Substitutions in a minibinder against holo-[acyl-carrier-protein] synthase

The target was bacterial holo-[acyl-carrier-protein] synthase.

Target sequence: MIVNVGLDMIEVARIRHALEDRAIGRRFRARVYTKKEIEYCEGKQQGKYESYAGRFAVKEAVMKALGRGWGSKVSWQEIEALPSPGGKPEIYLHNKTSAFARQLGIKHWSLSITHTESYAMAYVIALGD

Starting binder, 78 residues: MSRRSRSRQRVRREGNTYYVTLTRTDSDGRTLIIDETITQLGPLDFSISLEVREGDRILASISHRSTDGEEHVLEFVN

In silico complex, binder last:
């Protein structure tokens, strides 16, 4: 059963500019992305910034599906999007964000990441039962 | 990032189908609308269609099944 859904779209250039900013880029990367996500994105031969933007859109879409703003209940790094062994992107929730999702009856997530050169989009489906 | 009431999701359910609309205003002031339809075909099986538009102009569309599982590349048309 669908508990809720989330959708987000982000400009790739906005993510690239944030990551490359001399004043905030290191902090932005470290606050938003997990070490594993950074390793995955930095390891790509092409589409590094699209991959970062896609993960950003996933985190936003999940936050929308949880019905909360960023803060004490939902955190950027507690929402992780990584390829499964088969290469399909999957969502992993951690700590308080995971506990909150369980309180809502969420047991599974369906995810798709779609992008162009200019935009990354993500939808998520939060599933119970 | 600045607070944006303009990045707003609206969700409507009718039976086994969810209609999701996201309105997004980019840094140039352009308003893009993303319309998504999700139909549940089984416990973990969904038919998804998604359309990106500016006003009445369709910029991109895609339809797929959630069991496909891969990242998808949209090609913008027009």

All structures and binding effects described here were computed, not measured.

Let's start with Glu36Lys, in the binder's third strand, where the glutamate lay against the target's Tyr123. It hurt predicted binding badly. No reliable bound arrangement emerged, so there were no new contacts to interpret. A long, positively charged side chain may have been a poor match for this spot. The starting design remained the reference, meaning the best design so far.

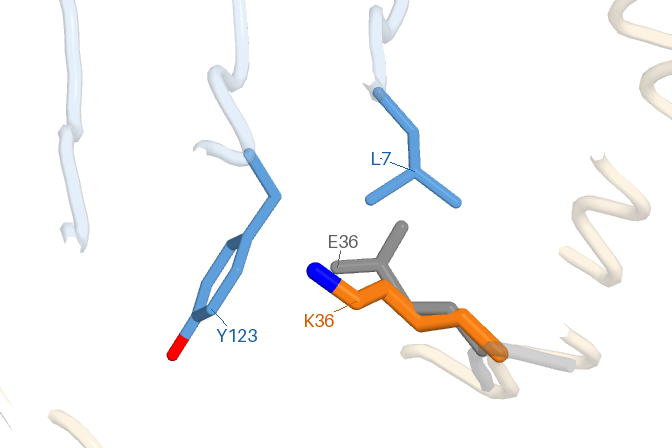
Glu36Lys near the target's Leu7 and Tyr123, with the old side chain in gray, the new one in orange and target residues in blue. Each close-up shows one of several predicted models, with close polar atoms joined by dashes; a bond that most other predictions lack is treated as absent in the text.

Val52, in the binder's fourth strand, had no consistent contact with the target. Introducing Val52Glu lowered the predicted affinity, and it was dropped. The glutamate reached the target's Met9, and the backbone of binder Ser27 gained a hydrogen bond to target Glu11. The likely cost was holding a carboxylate against a greasy methionine with nothing to offset its charge.

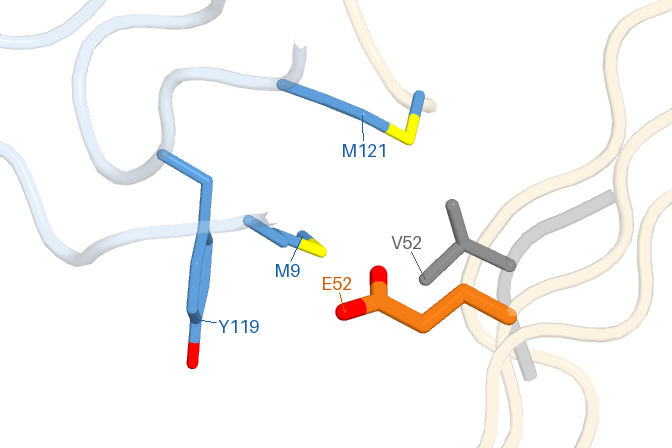
Val52Glu with the target's Met9, Tyr119 and Met121.

Asp26Ser replaced a second-strand aspartate that touched the target's Glu11, placing like charges together. With this substitution, predicted binding held steady and the reference stayed. Serine only grazed Glu11. Any relief from repulsion was apparently small, or cancelled by the lost contact.

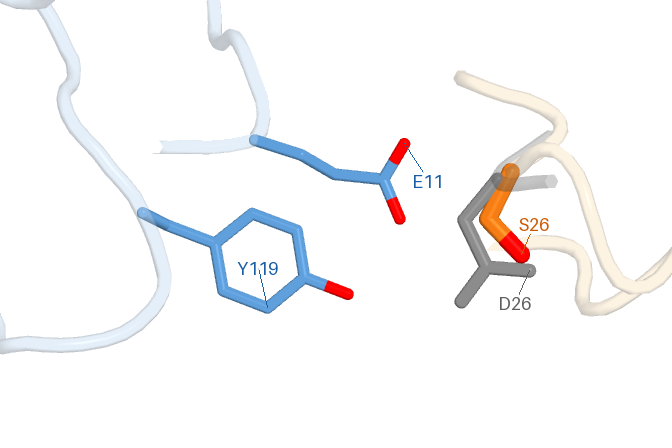
Asp26Ser with the target's Glu11 and Tyr119.

Glu36Pro put a proline in place of the glutamate resting on target Tyr123. Afterwards the binder showed a loss in predicted affinity relative to the reference, which was retained. Proline touched the target's Leu7 instead. Binder Ser27 gained hydrogen bonds to target Glu11 and binder His72 met target Thr114, but binder Ile38 left target Ile125. Proline lacks an amide hydrogen and restricts the backbone, so it probably distorted the strand.

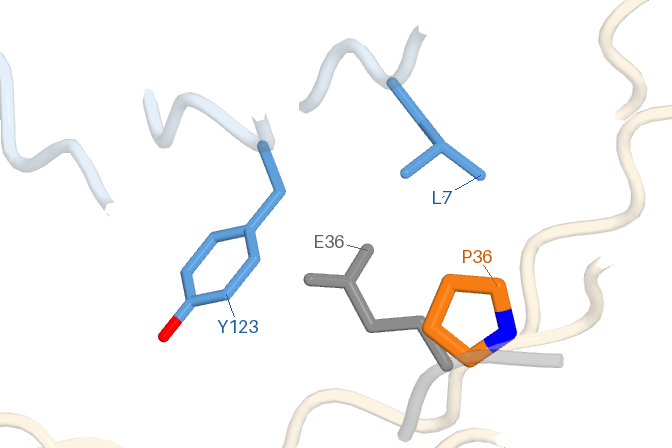
Glu36Pro with the target's Leu7 and Tyr123.

Now consider His64Asn, in the binder's fifth strand, where histidine both packed against the target's Tyr123 and hydrogen bonded to it. This did not noticeably change predicted binding and was not kept. Asparagine scarcely reached the tyrosine, while binder Arg24 picked up target Ile10. The histidine's hydrogen bond thus seemed to contribute little.

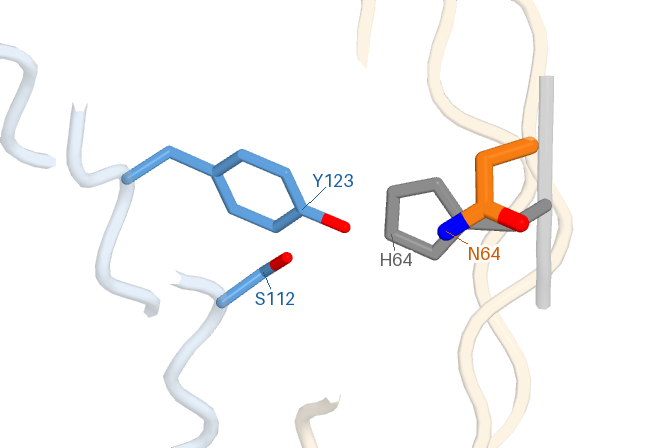
His64Asn with the target's Ser112 and Tyr123.

Glu36Val again replaced the glutamate lying on target Tyr123. Introducing it raised the predicted affinity, making this the new reference. Valine contacted both Leu7 and Tyr123 of the target, and binder Ser27 hydrogen bonded to target Glu11. Those Ser27 bonds had also appeared with proline, so they were unlikely to be the whole explanation. More plausibly, this nonpolar patch suited an uncharged side chain that also favors a strand, a combination that glutamate, lysine and proline all lacked.

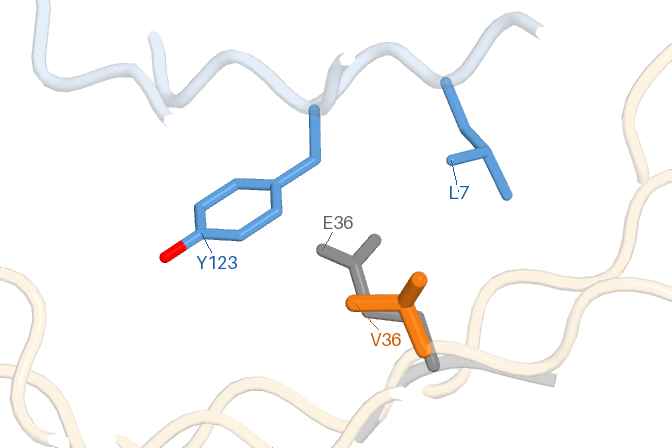
Glu36Val with the target's Leu7 and Tyr123.

His72Met came next, in the binder's sixth strand. The histidine lay on the target's Thr114, and its backbone paired with target Ile113 and His115. With methionine there, predicted binding improved, and the substitution was carried forward. The backbone pairing persisted, but packing on Thr114 dropped out, as did that of binder His64 on target Tyr123. These contacts did not explain the gain, and later models of the same design did show Met72 on Thr114.

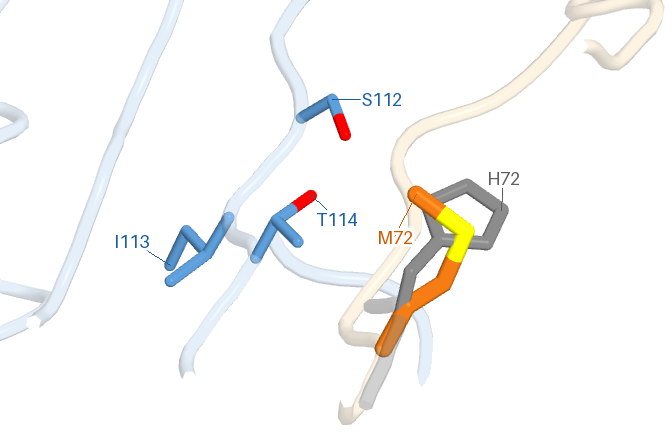
His72Met with the target's Ser112, Ile113 and Thr114.

Ser66Leu altered a fifth-strand serine that only brushed the target's Ser110 and Tyr123. After this step, the binder showed a gain in predicted affinity and became the reference. Leucine packed against target Leu111 and Tyr123. It probably filled space that serine had left open, burying more nonpolar surface against the target's sheet.

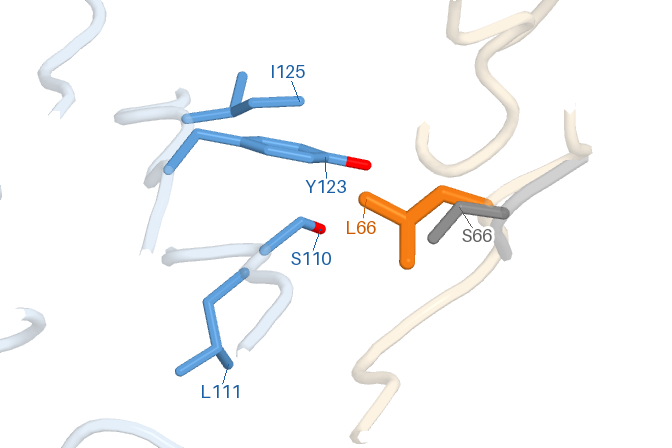
Ser66Leu with the target's Ser110, Leu111, Tyr123 and Ile125.

Take Arg24Tyr/Leu66Trp next. Arg24, in the binder's second strand, lay on target Met9 and hydrogen bonded to its backbone, close to the like charge of target Arg14, while Leu66 touched target Leu111 and Tyr123. The pair hurt predicted binding severely and was discarded. Tyrosine spread over the target's Met9, Ile10, Glu11 and Tyr119 and hydrogen bonded to Glu11. Tryptophan touched target Ser110 and Leu111 but not Tyr123. Binder Asp26, Glu71 and Met72 also lost interactions. The tryptophan may have been too bulky, though neither substitution was tried alone.

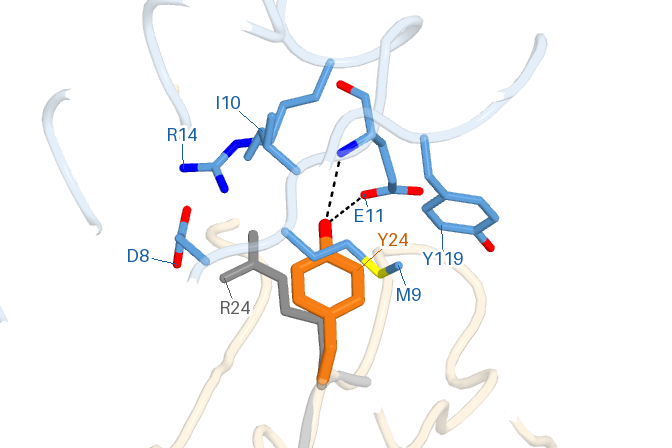
Arg24Tyr with the target's Asp8, Met9, Ile10, Glu11, Arg14 and Tyr119.

Gln40Lys/Ile48Met changed a third-strand glutamine touching target Ile2 and a fourth-strand isoleucine touching target Tyr123. Introducing both sharply lowered the predicted affinity, so the reference stood. Each new residue kept its predecessor's partner. Elsewhere, contacts formed with target Met121 and Ser110, while binder Ser7, Val20 and Met72 lost theirs with target Lys64, Val5 and Thr114. The binder seemed to have shifted, but the contacts did not reveal which substitution was responsible.

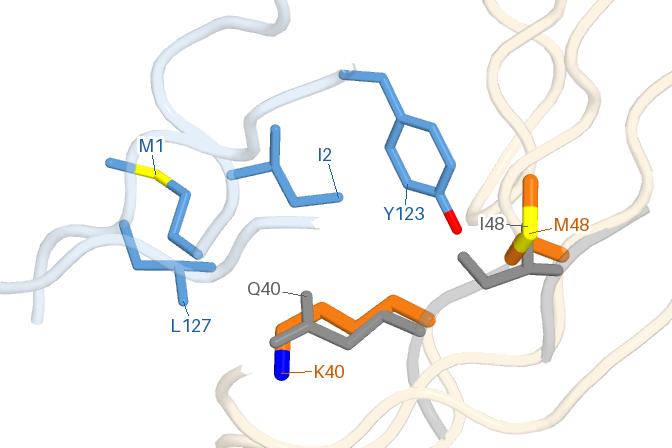
Gln40Lys/Ile48Met with the target's Met1, Ile2, Tyr123 and Leu127.

Val52Leu/Glu71Ser involved a valine that by now rested on target Met121 and a glutamate in the binder's sixth strand. Glu71 formed a salt bridge with the target's Arg55, hydrogen bonded to its His115 and packed against its Pro89, Ile113 and His115. With the pair, predicted binding weakened greatly, and neither was kept. Leucine only skimmed target Met9 and Tyr119. Serine bonded to the backbone of target Pro89 and Leu111, and neighboring binder residues found target His108, Ser110 and Lys88, suggesting that the strand had slid. Losing the salt bridge was a plausible cause, but the leucine could not be ruled out.

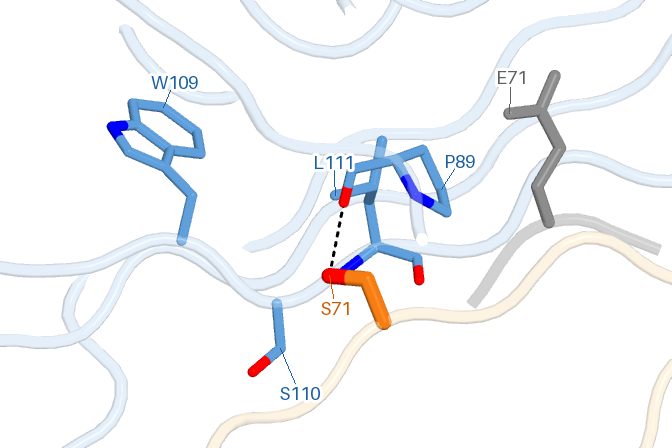
Glu71Ser with the target's Pro89, Trp109, Ser110 and Leu111, showing the old binder overlaid on the new pose.

Glu70Thr changed a sixth-strand residue whose backbone paired with the target's Leu111 and Ile113. Afterwards the binder was on a par with the reference in predicted affinity, and the substitution was set aside. Threonine preserved the pairing and touched target Ser112, while binder Leu44 lost contact with target His108. This position appeared to work mainly through its backbone.

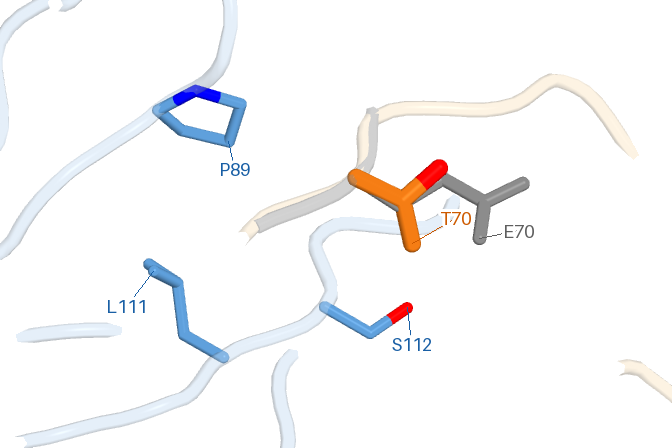
Glu70Thr with the target's Pro89, Leu111 and Ser112.

Turning to Glu71Arg/Phe76Leu, the glutamate was the partner of target Arg55, and Phe76, in a binder loop, lay on target Thr116 and Tyr119. The pair did great harm to predicted binding and was rejected. Arginine made no salt bridge, instead touching target Pro89 and bonding to the backbone of target Gly87. Leucine hardly reached Thr116. Binder Glu70 lost its pairing with target Leu111, and binder Val36 and Val52 lost their packing on target Tyr123 and Met121. Charge reversal near Arg55 and the missing aromatic ring could both have contributed.

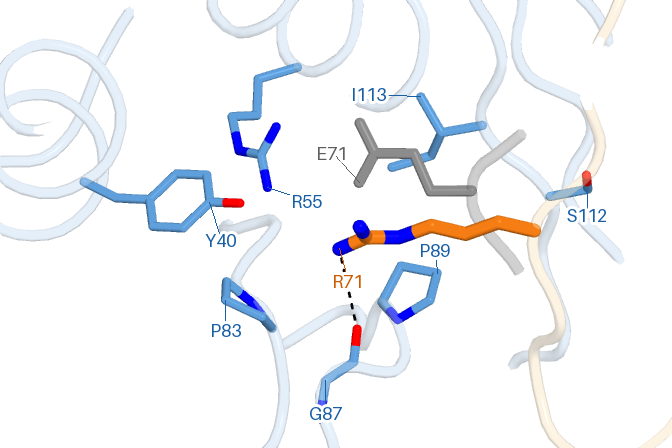
Glu71Arg with target residues including Arg55, Gly87, Pro89 and Ile113.

Asp26Asn neutralized the binder aspartate beside target Glu11, which in this reference also touched and hydrogen bonded to target Tyr119. Introducing it left the predicted affinity about the same, and it was not adopted. Asparagine kept those contacts without the charge. Together with the serine result, this suggested that the repulsion cost little.

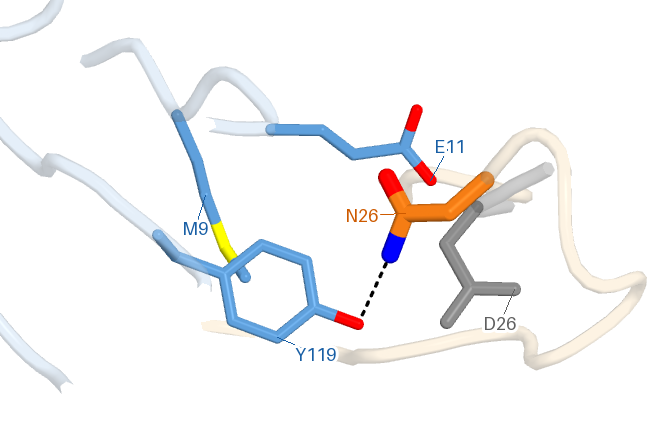
Asp26Asn with the target's Met9, Glu11 and Tyr119.

Arg24Phe/Glu70Thr replaced the arginine lying on target Met9 near target Arg14, along with the glutamate whose backbone paired with target Leu111 and Ile113. With both, predicted binding improved, giving a new reference. Phenylalanine covered the target's Met9, Ile10, Glu11 and Tyr119, and threonine kept the pairing and touched target Ser112. Binder Ser5 gained a hydrogen bond to Arg14, although binder Gln9 and Asp26 each gave up an interaction. Since Glu70Thr alone had made little difference, the phenylalanine probably supplied the gain, through broader packing and removal of a positive charge near Arg14. Tyrosine had covered the same residues, so its earlier result may have reflected its hydroxyl or the accompanying tryptophan.

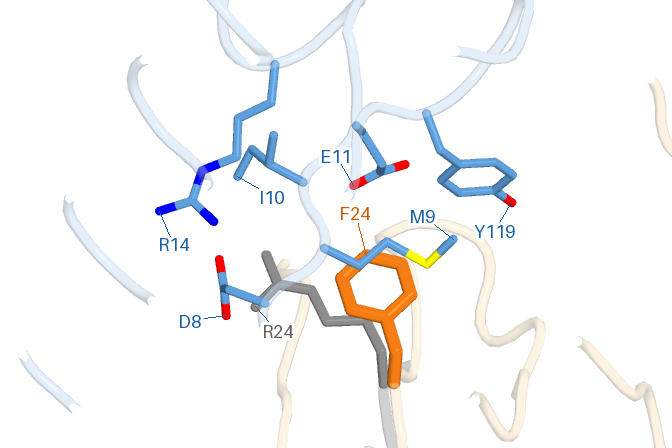
Arg24Phe with the target's Asp8, Met9, Ile10, Glu11, Arg14 and Tyr119.

Met72Val replaced the binder methionine that lay on target Thr114 and paired through its backbone with target Ile113 and His115. After this step, the binder showed lower predicted affinity than the reference, so methionine stayed. Valine retained all those contacts, leaving the loss unexplained. Its short, branched shape may simply have fitted less well.

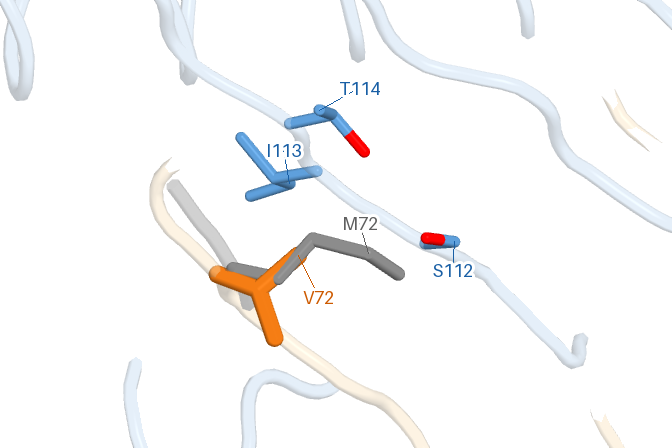
Met72Val with the target's Ser112, Ile113 and Thr114.

Then there was Met72Tyr, at the same binder position over target Thr114. It made no real difference to predicted binding, and the reference was kept. Tyrosine preserved the pairing and packing and added a hydrogen bond to Thr114, while binder Thr70 traded packing on target Ser112 for a hydrogen bond. Methionine and tyrosine both extend farther than histidine or valine, so reach may have mattered more than polar bonding.

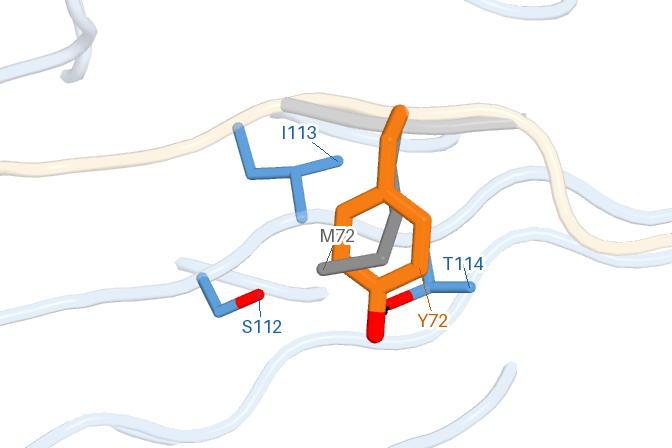
Met72Tyr with the target's Ser112, Ile113 and Thr114.

The best design overall therefore carried Arg24Phe/Glu36Val/Ser66Leu/Glu70Thr/His72Met. It was predicted to bind far better than the starting design, with a confidently modelled interface.

Final binder: MSRRSRSRQRVRREGNTYYVTLTFTDSDGRTLIIDVTITQLGPLDFSISLEVREGDRILASISHRLTDGTEMVLEFVN

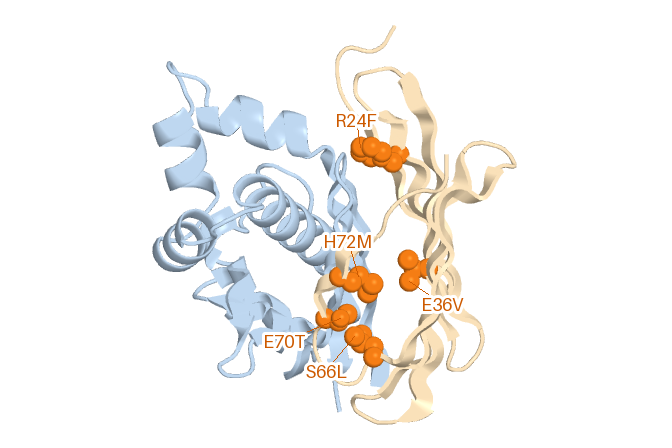
The whole final complex, with the target in pale blue, the binder in pale orange and side chains that differ from the start as orange spheres.

For this target, the predictions favored nonpolar cover over the sheet face formed by its Ile2, Val5, Leu7, Met9, Tyr119, Met121, Tyr123 and Ile125. On the binder, that meant valine at 36, leucine at 66 and probably phenylalanine at 24, amid existing hydrophobic residues such as Val20, Leu22, Ile34, Ile38 and Phe46. They also favored a binder strand at positions 70 to 74 pairing with the target's backbone from Leu111 to His115, with methionine or tyrosine at 72. Binder Glu71, facing target Arg55, and binder Phe76 looked worth preserving, although they were only changed in pairs. Binder positions 26, 64 and 70 tolerated the polar replacements tried.

The predictions disfavored lysine or proline at binder position 36, glutamate at 52 and valine at 72. Tryptophan at 66 and Gln40Lys/Ile48Met also called for caution, with individual blame unresolved. In general, well-fitted nonpolar packing was favored more than extra hydrogen bonds or the removal of every like-charge pair.